Designing a nanobody against an aldolase

The target is 2,4-dihydroxyhept-2-ene-1,7-dioic acid aldolase from Alphaproteobacteria, possibly one domain of it: MSQTTAIVATKNASRYLQQLCKHFAHKVEVEFTRAEGTVTLPFGTCRLSADPEHLSMSGASEADNLPRLERFLENHLARFAFRENPTIEWQRSI

The starting nanobody, numbered sequentially like the target: QVQLQESGGGLVQPGGSLRLSCSASGSALYIAYMGWYRQALGKQRELVANIFAGGVAFYIDSVKGRFTISRDNAKNMVYLQMNSLKPEDTAVYFCNAVALPRPRSSRISNYWGQGTQVTVSS

Predicted complex (target, then binder):
């Protein structure tokens, strides 16, 4: 089990978290609040955490699936954050 | 820069308990999560548990129901309560933190402690 993390500085973190989680809520298993979210995919688990200035995103999966989780989160965040167009830098813990 | 210091490792019998602690010191804009990894002899380091600043925890399946992670954000501390320990839990346990060290940066960094040995043996 491997993990990757990105932190995005934004004042819209809760909005983006909720938009992403709502988008997937009827497609896959999702639980969320305004501040925390978990999206369970067949190839791994994504977790999101929002505070007033940060959106934190992490993915946990087998190592071969980490790029897939990273692209999943990047692509969907880009839809909701198109005006900010934030730079997303992933850091793998291992 | 963040420095991590672990404590609480040791030798216990199977079925015993240990509580690991990790303190984070230094400067960082934001510590997104803290957690624990372990490395058994001859194996790769693996995630055990982590916890976001908001308190949402993740555990690998082999420790669910036995280990509990908690976090004190005011003190920048993370704890791992390890109950019902088994010989296969024997490893060096490393504290990990993922943080933004500087304002207005999306660049994050991983920080690691030196590790603390946990040995579960009769």
């Amino acid at each position: 089990m491997s993990q990757t993390t990105a932190i995005v500085a934004t004042k819209n973190a809760s909005r983006y978290l909720q938009q992403l989680c709502k988008h997937f809520a009827h497609k896959v298993e999702v639980e969320f609040t305004r501040a925390e979210g978990t999206v369970t995919l067949p190839f791994g688990t994504c977790r999101l955490s929002a505070d007033p200035e940060h959106l934190s995103m992490s993915g946990a999966s087998e190592a071969d699936n980490l790029p897939r989780l990273e692209r999943f989160l990047e692509n969907h965040l880009a839809r909701f954050a198109f005006r900010e167009n934030p730079t997303i830098e992933w850091q793998r813990s291992i | 820069q963040v420095q991590l210091q672990e404590s609480g490792g040791g030798l216990v019998q199977p079925g015993g308990s240990l509580r690991l602690s990790c303190s984070a010191s230094g400067s960082a804009l934001y510590i997104a999560y803290m957690g624990w990894y372990r490395q058994a002899l001859g194996k790769q380091r693996e995630l055990v548990a982590n916890i976001f600043a908001g308190g949402v925890a993740f555990y690998i399946d082999s420790v669910k129901g036995r280990f509990t992670i908690s976090r004190d954000n005011a003190k920048n501390m993370v704890y791992l309560q390890m109950n019902s320990l088994k010989p296969e839990d024997t490893a060096v346990y490393f504290c990990n933190a993922v943080a933004l060290p500087r304002p207005r940066s999306s660049r994050i960094s991983n920080y690691w402690g030196q590790g603390t040995q946990v040995t579960v043996s009769s």

Nothing was tested at the bench; all structures and effects on binding are computed.

Problem. The binder's N110, in CDR3, hydrogen-bonds to target S93. What follows from N to D at position 110?

Solution. The modelled interface deteriorates sharply, and no reliable binding pose emerges. Since the two side chains have similar shapes, the negative charge is the likely cause. The starting design remains the parent sequence.

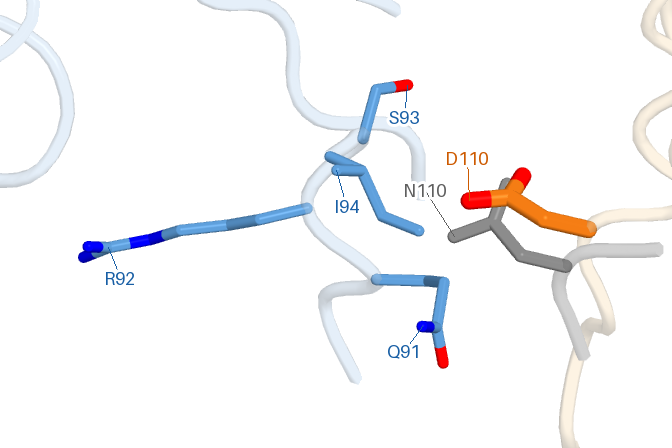
N to D at position 110 near target Q91, R92, S93 and I94, with the old side chain gray, the new one orange and target residues blue. These views use one predicted model apiece and draw its polar contacts as dashes; the text follows the consensus of the predictions, so the two can differ.

Problem. L100 in CDR3 rests against target I7. What does L to V at position 100 do?

Solution. Predicted binding is unchanged, and the parent sequence stays. Valine still reaches I7, suggesting that either hydrophobic side chain serves.

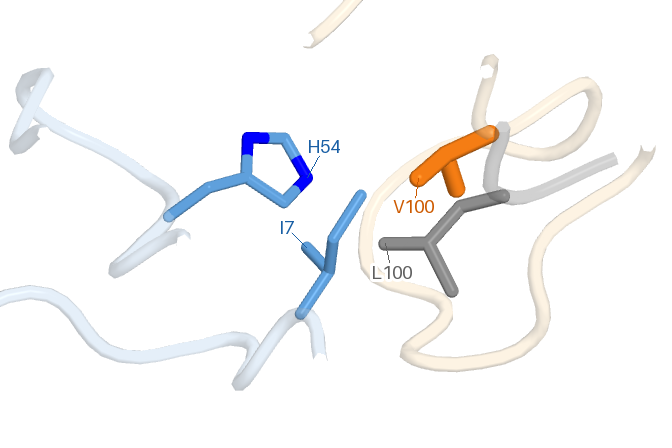
L to V at position 100, with target I7 and H54.

Problem. S106 in CDR3 grazes target I7, T87 and E89. How does S to K at position 106 fare?

Solution. The mutant comes out level in the prediction and is set aside. Lysine only brushes E89, forming no salt bridge despite their opposite charges.

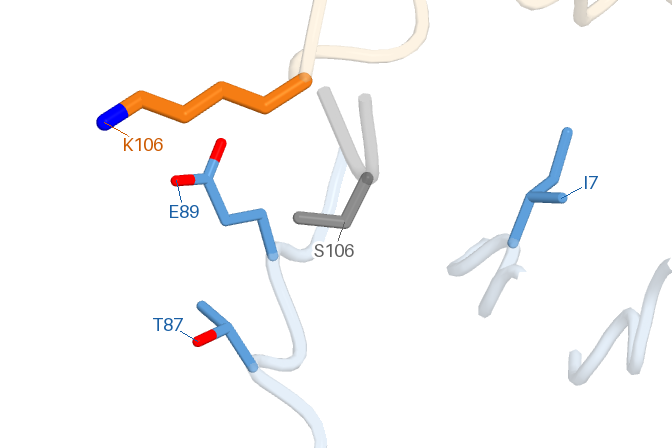
S to K at position 106, with target I7, T87 and E89.

Problem. A32 in CDR1 lies against target I7. What is the effect of A to P at position 32?

Solution. No change in affinity is expected, so alanine stays. Proline, also compact and nonpolar, keeps the I7 contact. Binder Y33 loses hydrogen bonds to target T5 and S93 at no apparent cost.

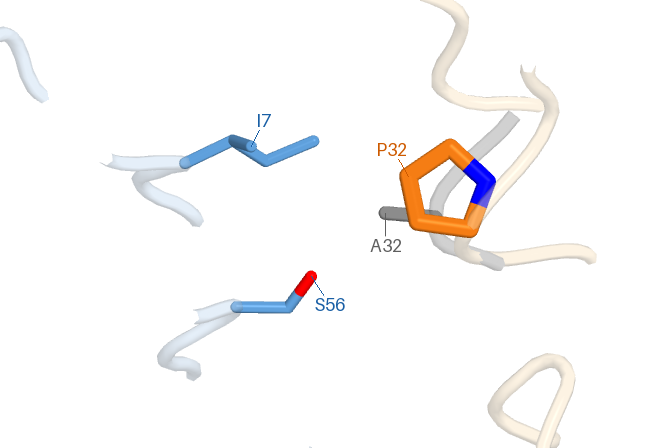
A to P at position 32, with target I7 and S56.

Problem. Y30 in CDR1 contacts target I7, D51 and H54 and hydrogen-bonds to D51, while A32 touches I7. What happens with Y to H at position 30 plus A to D at position 32?

Solution. The mutant falls far behind in the prediction, with no dependable pose, and is dropped. Histidine may be too short to reach D51, and aspartate may put a charge against hydrophobic I7, but their effects cannot be separated.

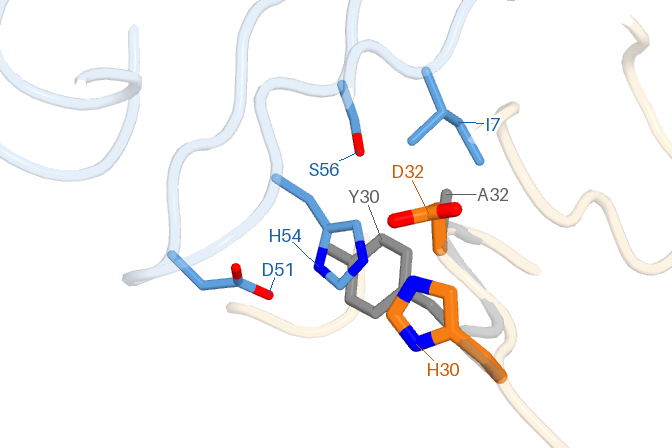
Y to H at position 30 and A to D at position 32, overlaid on the parent sequence's pose, with target I7, D51, H54 and S56.

Problem. V56 in CDR2 touches target E36, and its backbone hydrogen-bonds to target R47. What comes of V to F at position 56?

Solution. Predicted binding is improved, and this mutant becomes the parent sequence. Phenylalanine keeps both interactions and also packs against R47. An aromatic face probably suits arginine's long chain and flat, charged tip.

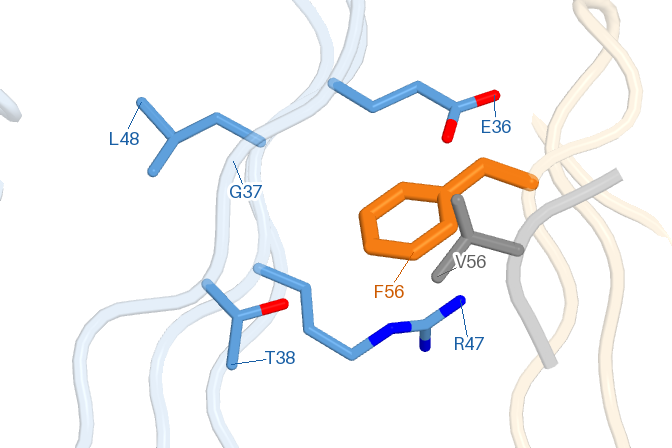
V to F at position 56, with target E36, G37, T38, R47 and L48.

Problem. Y33 in CDR1 lies against target Q3 and T5 and hydrogen-bonds to Q3; S106 now hydrogen-bonds to target E89. What about Y to L at position 33 with S to N at position 106?

Solution. The modelled interface improves greatly, and both replacements enter the parent sequence. Yet L33 only skims target Q3, T5 and S58, and N106 hardly meets E89. Elsewhere, binder I108 gains a backbone hydrogen bond to E89, and N110 bonds to target S93. Removing the bulky tyrosine may let CDR3 settle closer, though neither replacement can be credited alone.

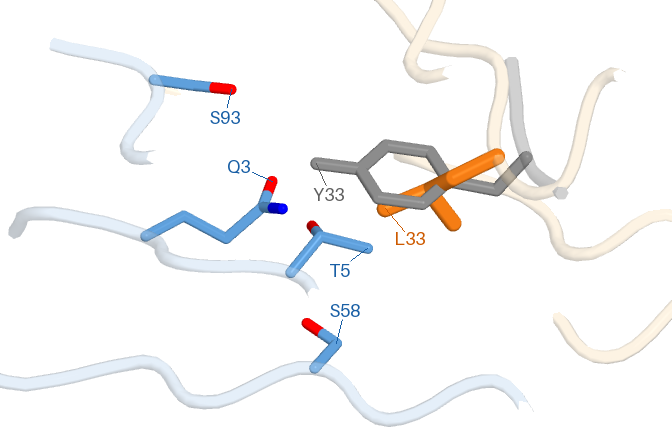
Y to L at position 33, with target Q3, T5, S58 and S93.

Problem. A32 touches target I7. I108 in CDR3 covers target A6, I7, E89 and Q91, with a backbone hydrogen bond to E89. How do A to S at position 32 and I to M at position 108 perform together?

Solution. The pair is expected to reduce affinity and is not kept. Serine adds a hydrogen bond to target S56. Methionine reaches target T5 and W90 but loses E89, as does binder R107. That shift may be the cost, although serine could share the blame.

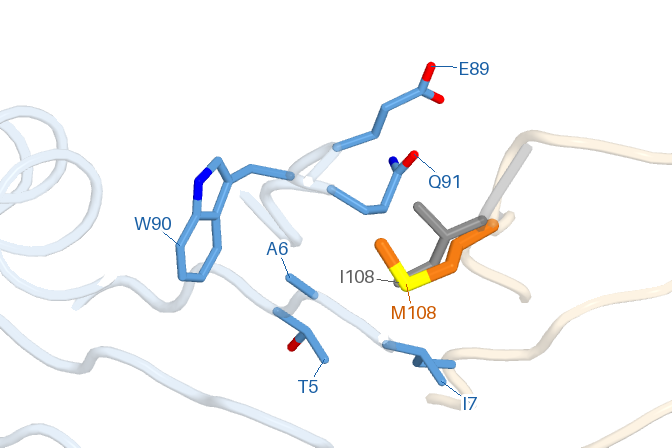
I to M at position 108, with target T5, A6, I7, E89, W90 and Q91.

Problem. F52 in CDR2 sits on target R47, S49, S56 and S58, and I108 on the patch around target I7. What results from F to R at position 52 with I to Q at position 108?

Solution. Predicted binding is severely reduced, no convincing pose is found, and the parent sequence stands. Arginine may be repelled by R47, and polar glutamine may suit the patch poorly; either could be responsible.

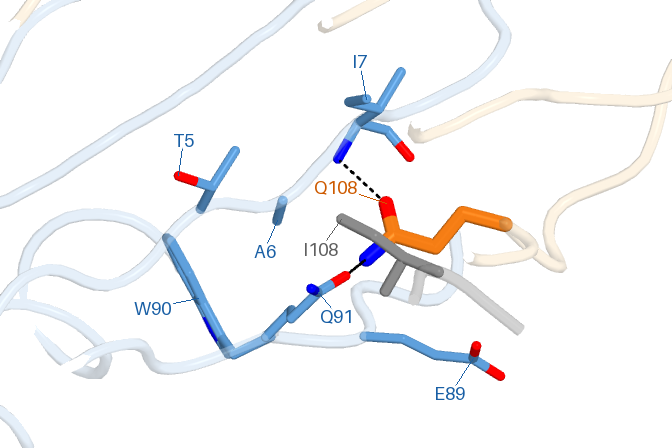
I to Q at position 108, with target T5, A6, I7, E89, W90 and Q91.

Problem. A32 still rests on target I7. What does A to N at position 32 do alone?

Solution. This mutant comes out far behind in the prediction and is discarded. Asparagine keeps I7 and hydrogen-bonds to target S56, but binder R107 and I108 lose interactions with target E89. A larger polar group here seems to displace the binder.

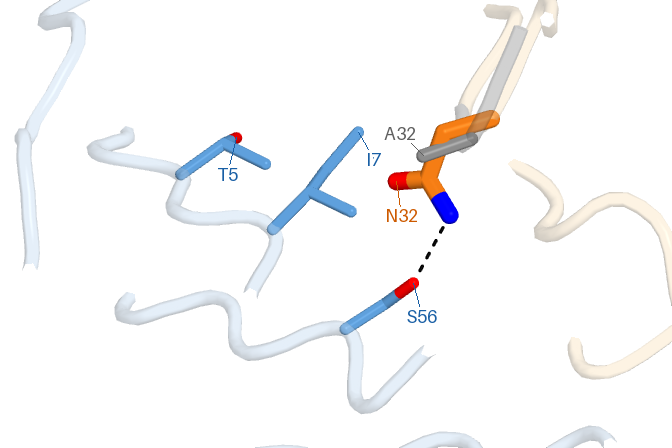
A to N at position 32, with target T5, I7 and S56.

Problem. A57 in CDR2 grazes target R47, and N106 grazes target E89. What follows from A to Y at position 57 with N to P at position 106?

Solution. The modelled interface is about as good as before, so neither is adopted. Y57 hydrogen-bonds to R47 through its backbone, while P106 makes no lasting contact. Both positions appear peripheral.

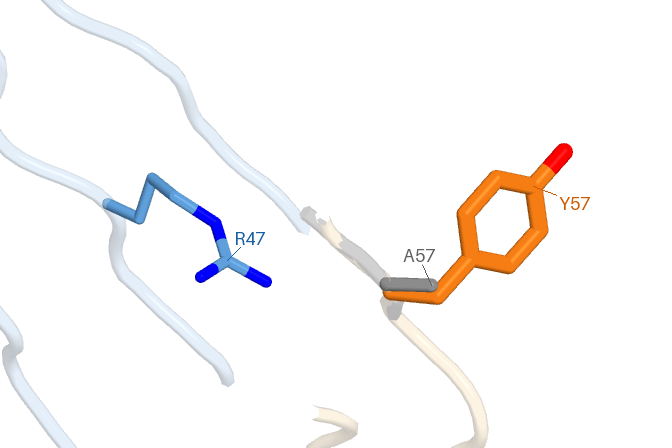
A to Y at position 57, with target R47.

Problem. N110 touches target Q91 and S93, hydrogen-bonding to S93 and the backbone of target R92. How does N to Q at position 110 compare?

Solution. Predicted binding is unchanged, and asparagine is retained. The longer neutral amide makes the same hydrogen bonds, which probably explains the tie.

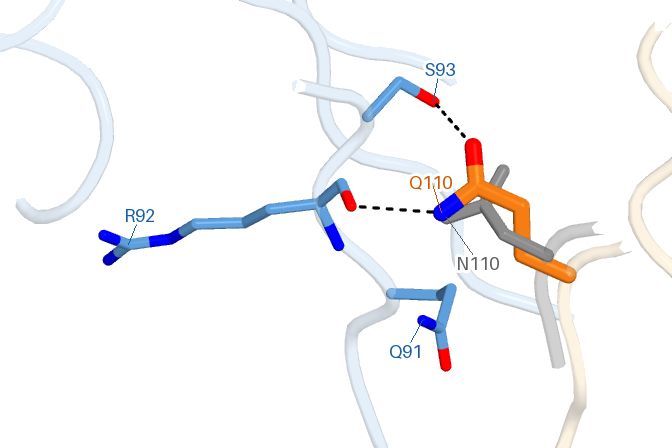
N to Q at position 110, with target Q91, R92 and S93.

Problem. I108 covers target A6, I7, E89 and Q91, and its backbone bonds to E89. What happens with I to P at position 108?

Solution. The replacement is expected to enhance affinity and joins the parent sequence. Proline packs against the same residues, though the hydrogen bond is lost. The contacts do not explain the gain; perhaps the ring holds CDR3 in a suitable shape.

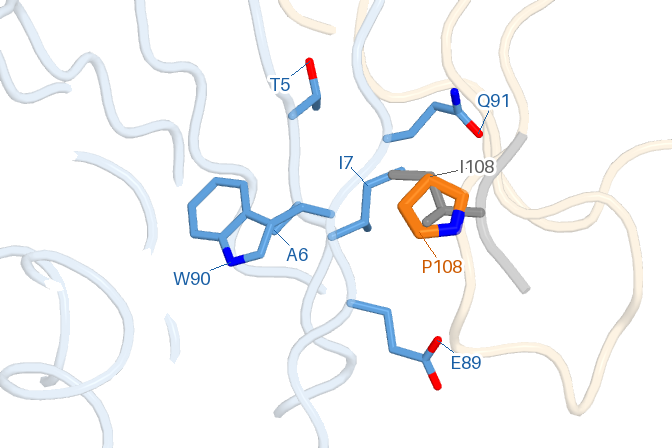
I to P at position 108, with target T5, A6, I7, E89, W90 and Q91.

Problem. N110 still hydrogen-bonds to target R92 and S93. What is the effect of N to S at position 110?

Solution. The prediction is a draw, leaving the parent sequence in place. Serine merely touches target Q91, so those hydrogen bonds look dispensable. This supports charge as the trouble with aspartate.

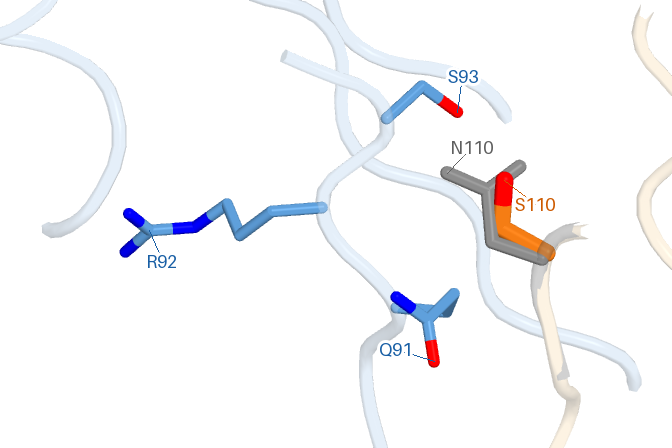
N to S at position 110, with target Q91, R92 and S93.

Problem. F52 lies across target R47, S49, S56 and S58. What comes of F to W at position 52?

Solution. The modelled interface deteriorates greatly, so phenylalanine stays. Tryptophan leaves R47 and reaches target T5 and M57, suggesting that it is too large to sit in the same place.

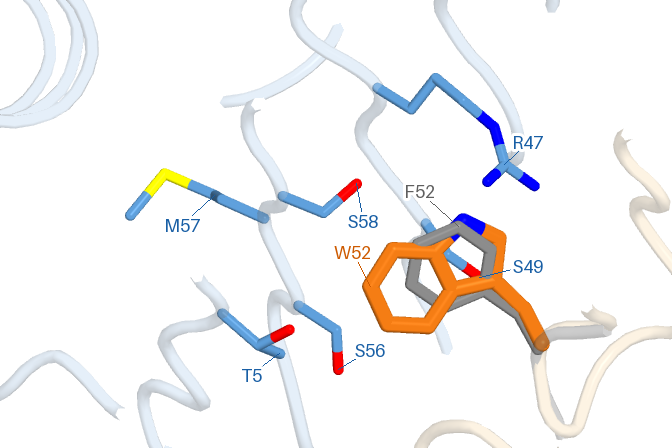
F to W at position 52, with target T5, R47, S49, S56, M57 and S58.

Problem. With F52 on that same patch around target S49, how does F to S at position 52 fare?

Solution. Predicted binding is reduced, and the mutant is dropped. Serine hydrogen-bonds to target E36 but gives up the ring's packing, and the binder's bonds from Y30 to target D51 and from R107 to target E89 vanish. The site seems to favor phenylalanine's size and shape.

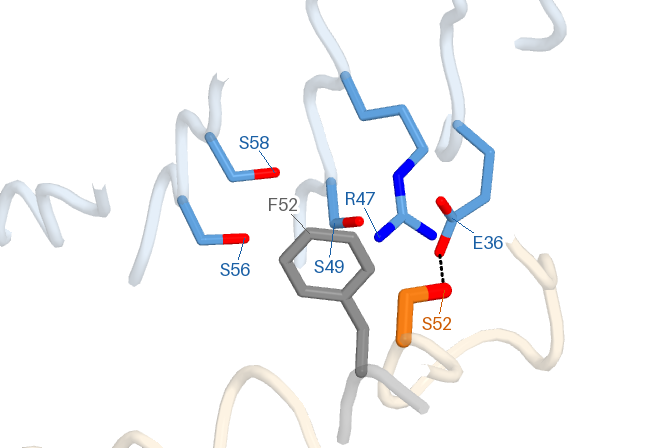
F to S at position 52, with target E36, R47, S49, S56 and S58.

Problem. Y30 contacts target I7 and H54 and hydrogen-bonds to target D51; P108 covers target A6, I7, E89 and Q91. What about Y to H at position 30 with P to I at position 108?

Solution. The mutant lands far behind in the prediction and is not kept. Histidine retains the packing but loses D51, while I108 and binder R107 no longer reach E89. The loss exceeds proline's earlier gain, hinting that histidine contributes too.

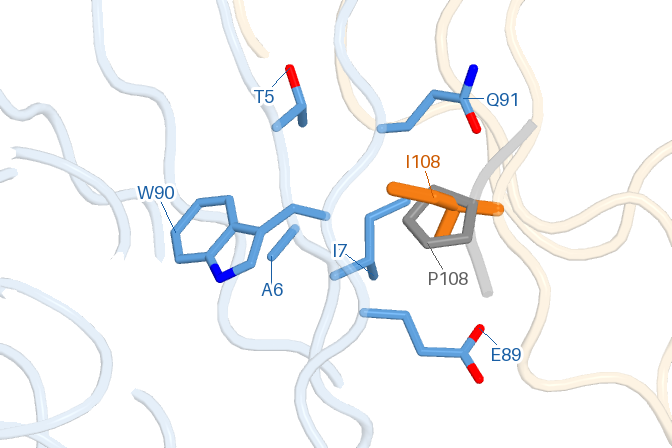
P to I at position 108, with target T5, A6, I7, E89, W90 and Q91.

Problem. F56 rests on target E36, G37, R47 and L48, and V98 in CDR3 touches target T5. What results from F to D at position 56 with V to L at position 98?

Solution. Affinity is expected to fall, so the parent sequence holds. Aspartate forms a salt bridge with R47, but sits near negatively charged E36 and covers less surface. Leucine adds contact with target Q91. Repulsion and lost packing are plausible causes, though leucine's part is unknown.

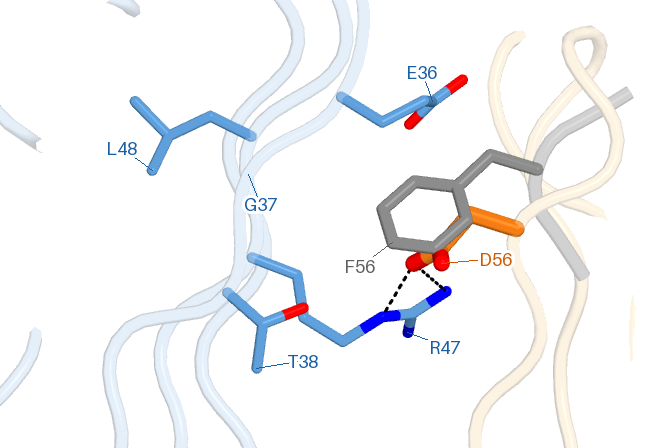
F to D at position 56, with target E36, G37, T38, R47 and L48.

Problem. P108 spans target A6, I7, E89 and Q91. What does P to A at position 108 do?

Solution. The modelled interface deteriorates, and proline stays. Alanine gains a backbone hydrogen bond to Q91 but packs only against I7. It probably lacks both the bulk and the rigidity of the ring.

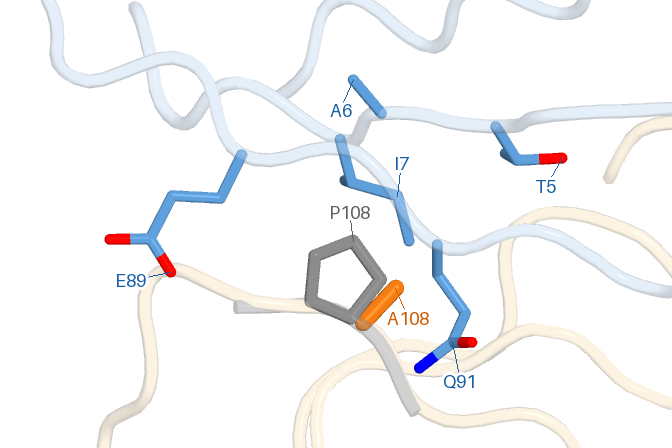
P to A at position 108, with target T5, A6, I7, E89 and Q91.

The best design carries Y to L at position 33, V to F at position 56, S to N at position 106 and I to P at position 108. It comes out far ahead of the start in the prediction, with a confidently modelled interface: QVQLQESGGGLVQPGGSLRLSCSASGSALYIALMGWYRQALGKQRELVANIFAGGFAFYIDSVKGRFTISRDNAKNMVYLQMNSLKPEDTAVYFCNAVALPRPRSNRPSNYWGQGTQVTVSS

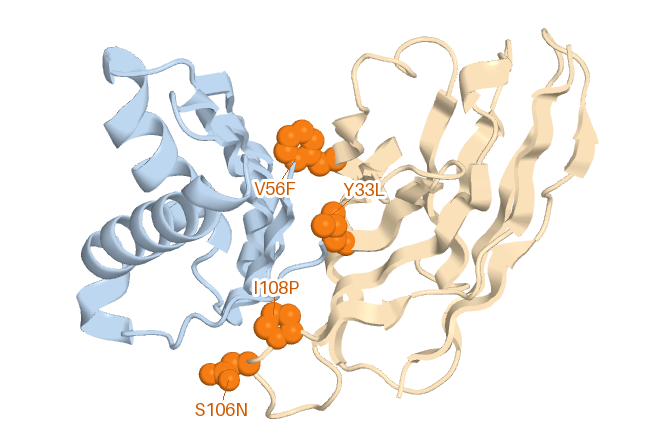
The final complex, with the target pale blue, the binder pale orange and side chains that differ from the start as orange spheres.

The predictions favor a binder that covers the target's strands with closely fitting, mostly nonpolar side chains. Around target R47, they favor phenylalanine at binder positions 52 and 56. Around target I7, they favor alanine or proline at 32, leucine or valine at 100, proline at 108 and, less certainly, tyrosine at 30 to reach target D51. Leucine at 33 and asparagine at 106 are supported only as a pair. Binder R107 forms a salt bridge with target E89, a contact often lost in weaker predictions, while position 110 accepts the neutral polar residues tried.

The predictions argue against aspartate at 110, asparagine at 32, tryptophan or serine at 52 and alanine at 108. Histidine at 30 and aspartate at 56 are suspect, though tried only alongside other replacements. Against this target, a new hydrogen bond or salt bridge is not expected to make up for lost packing.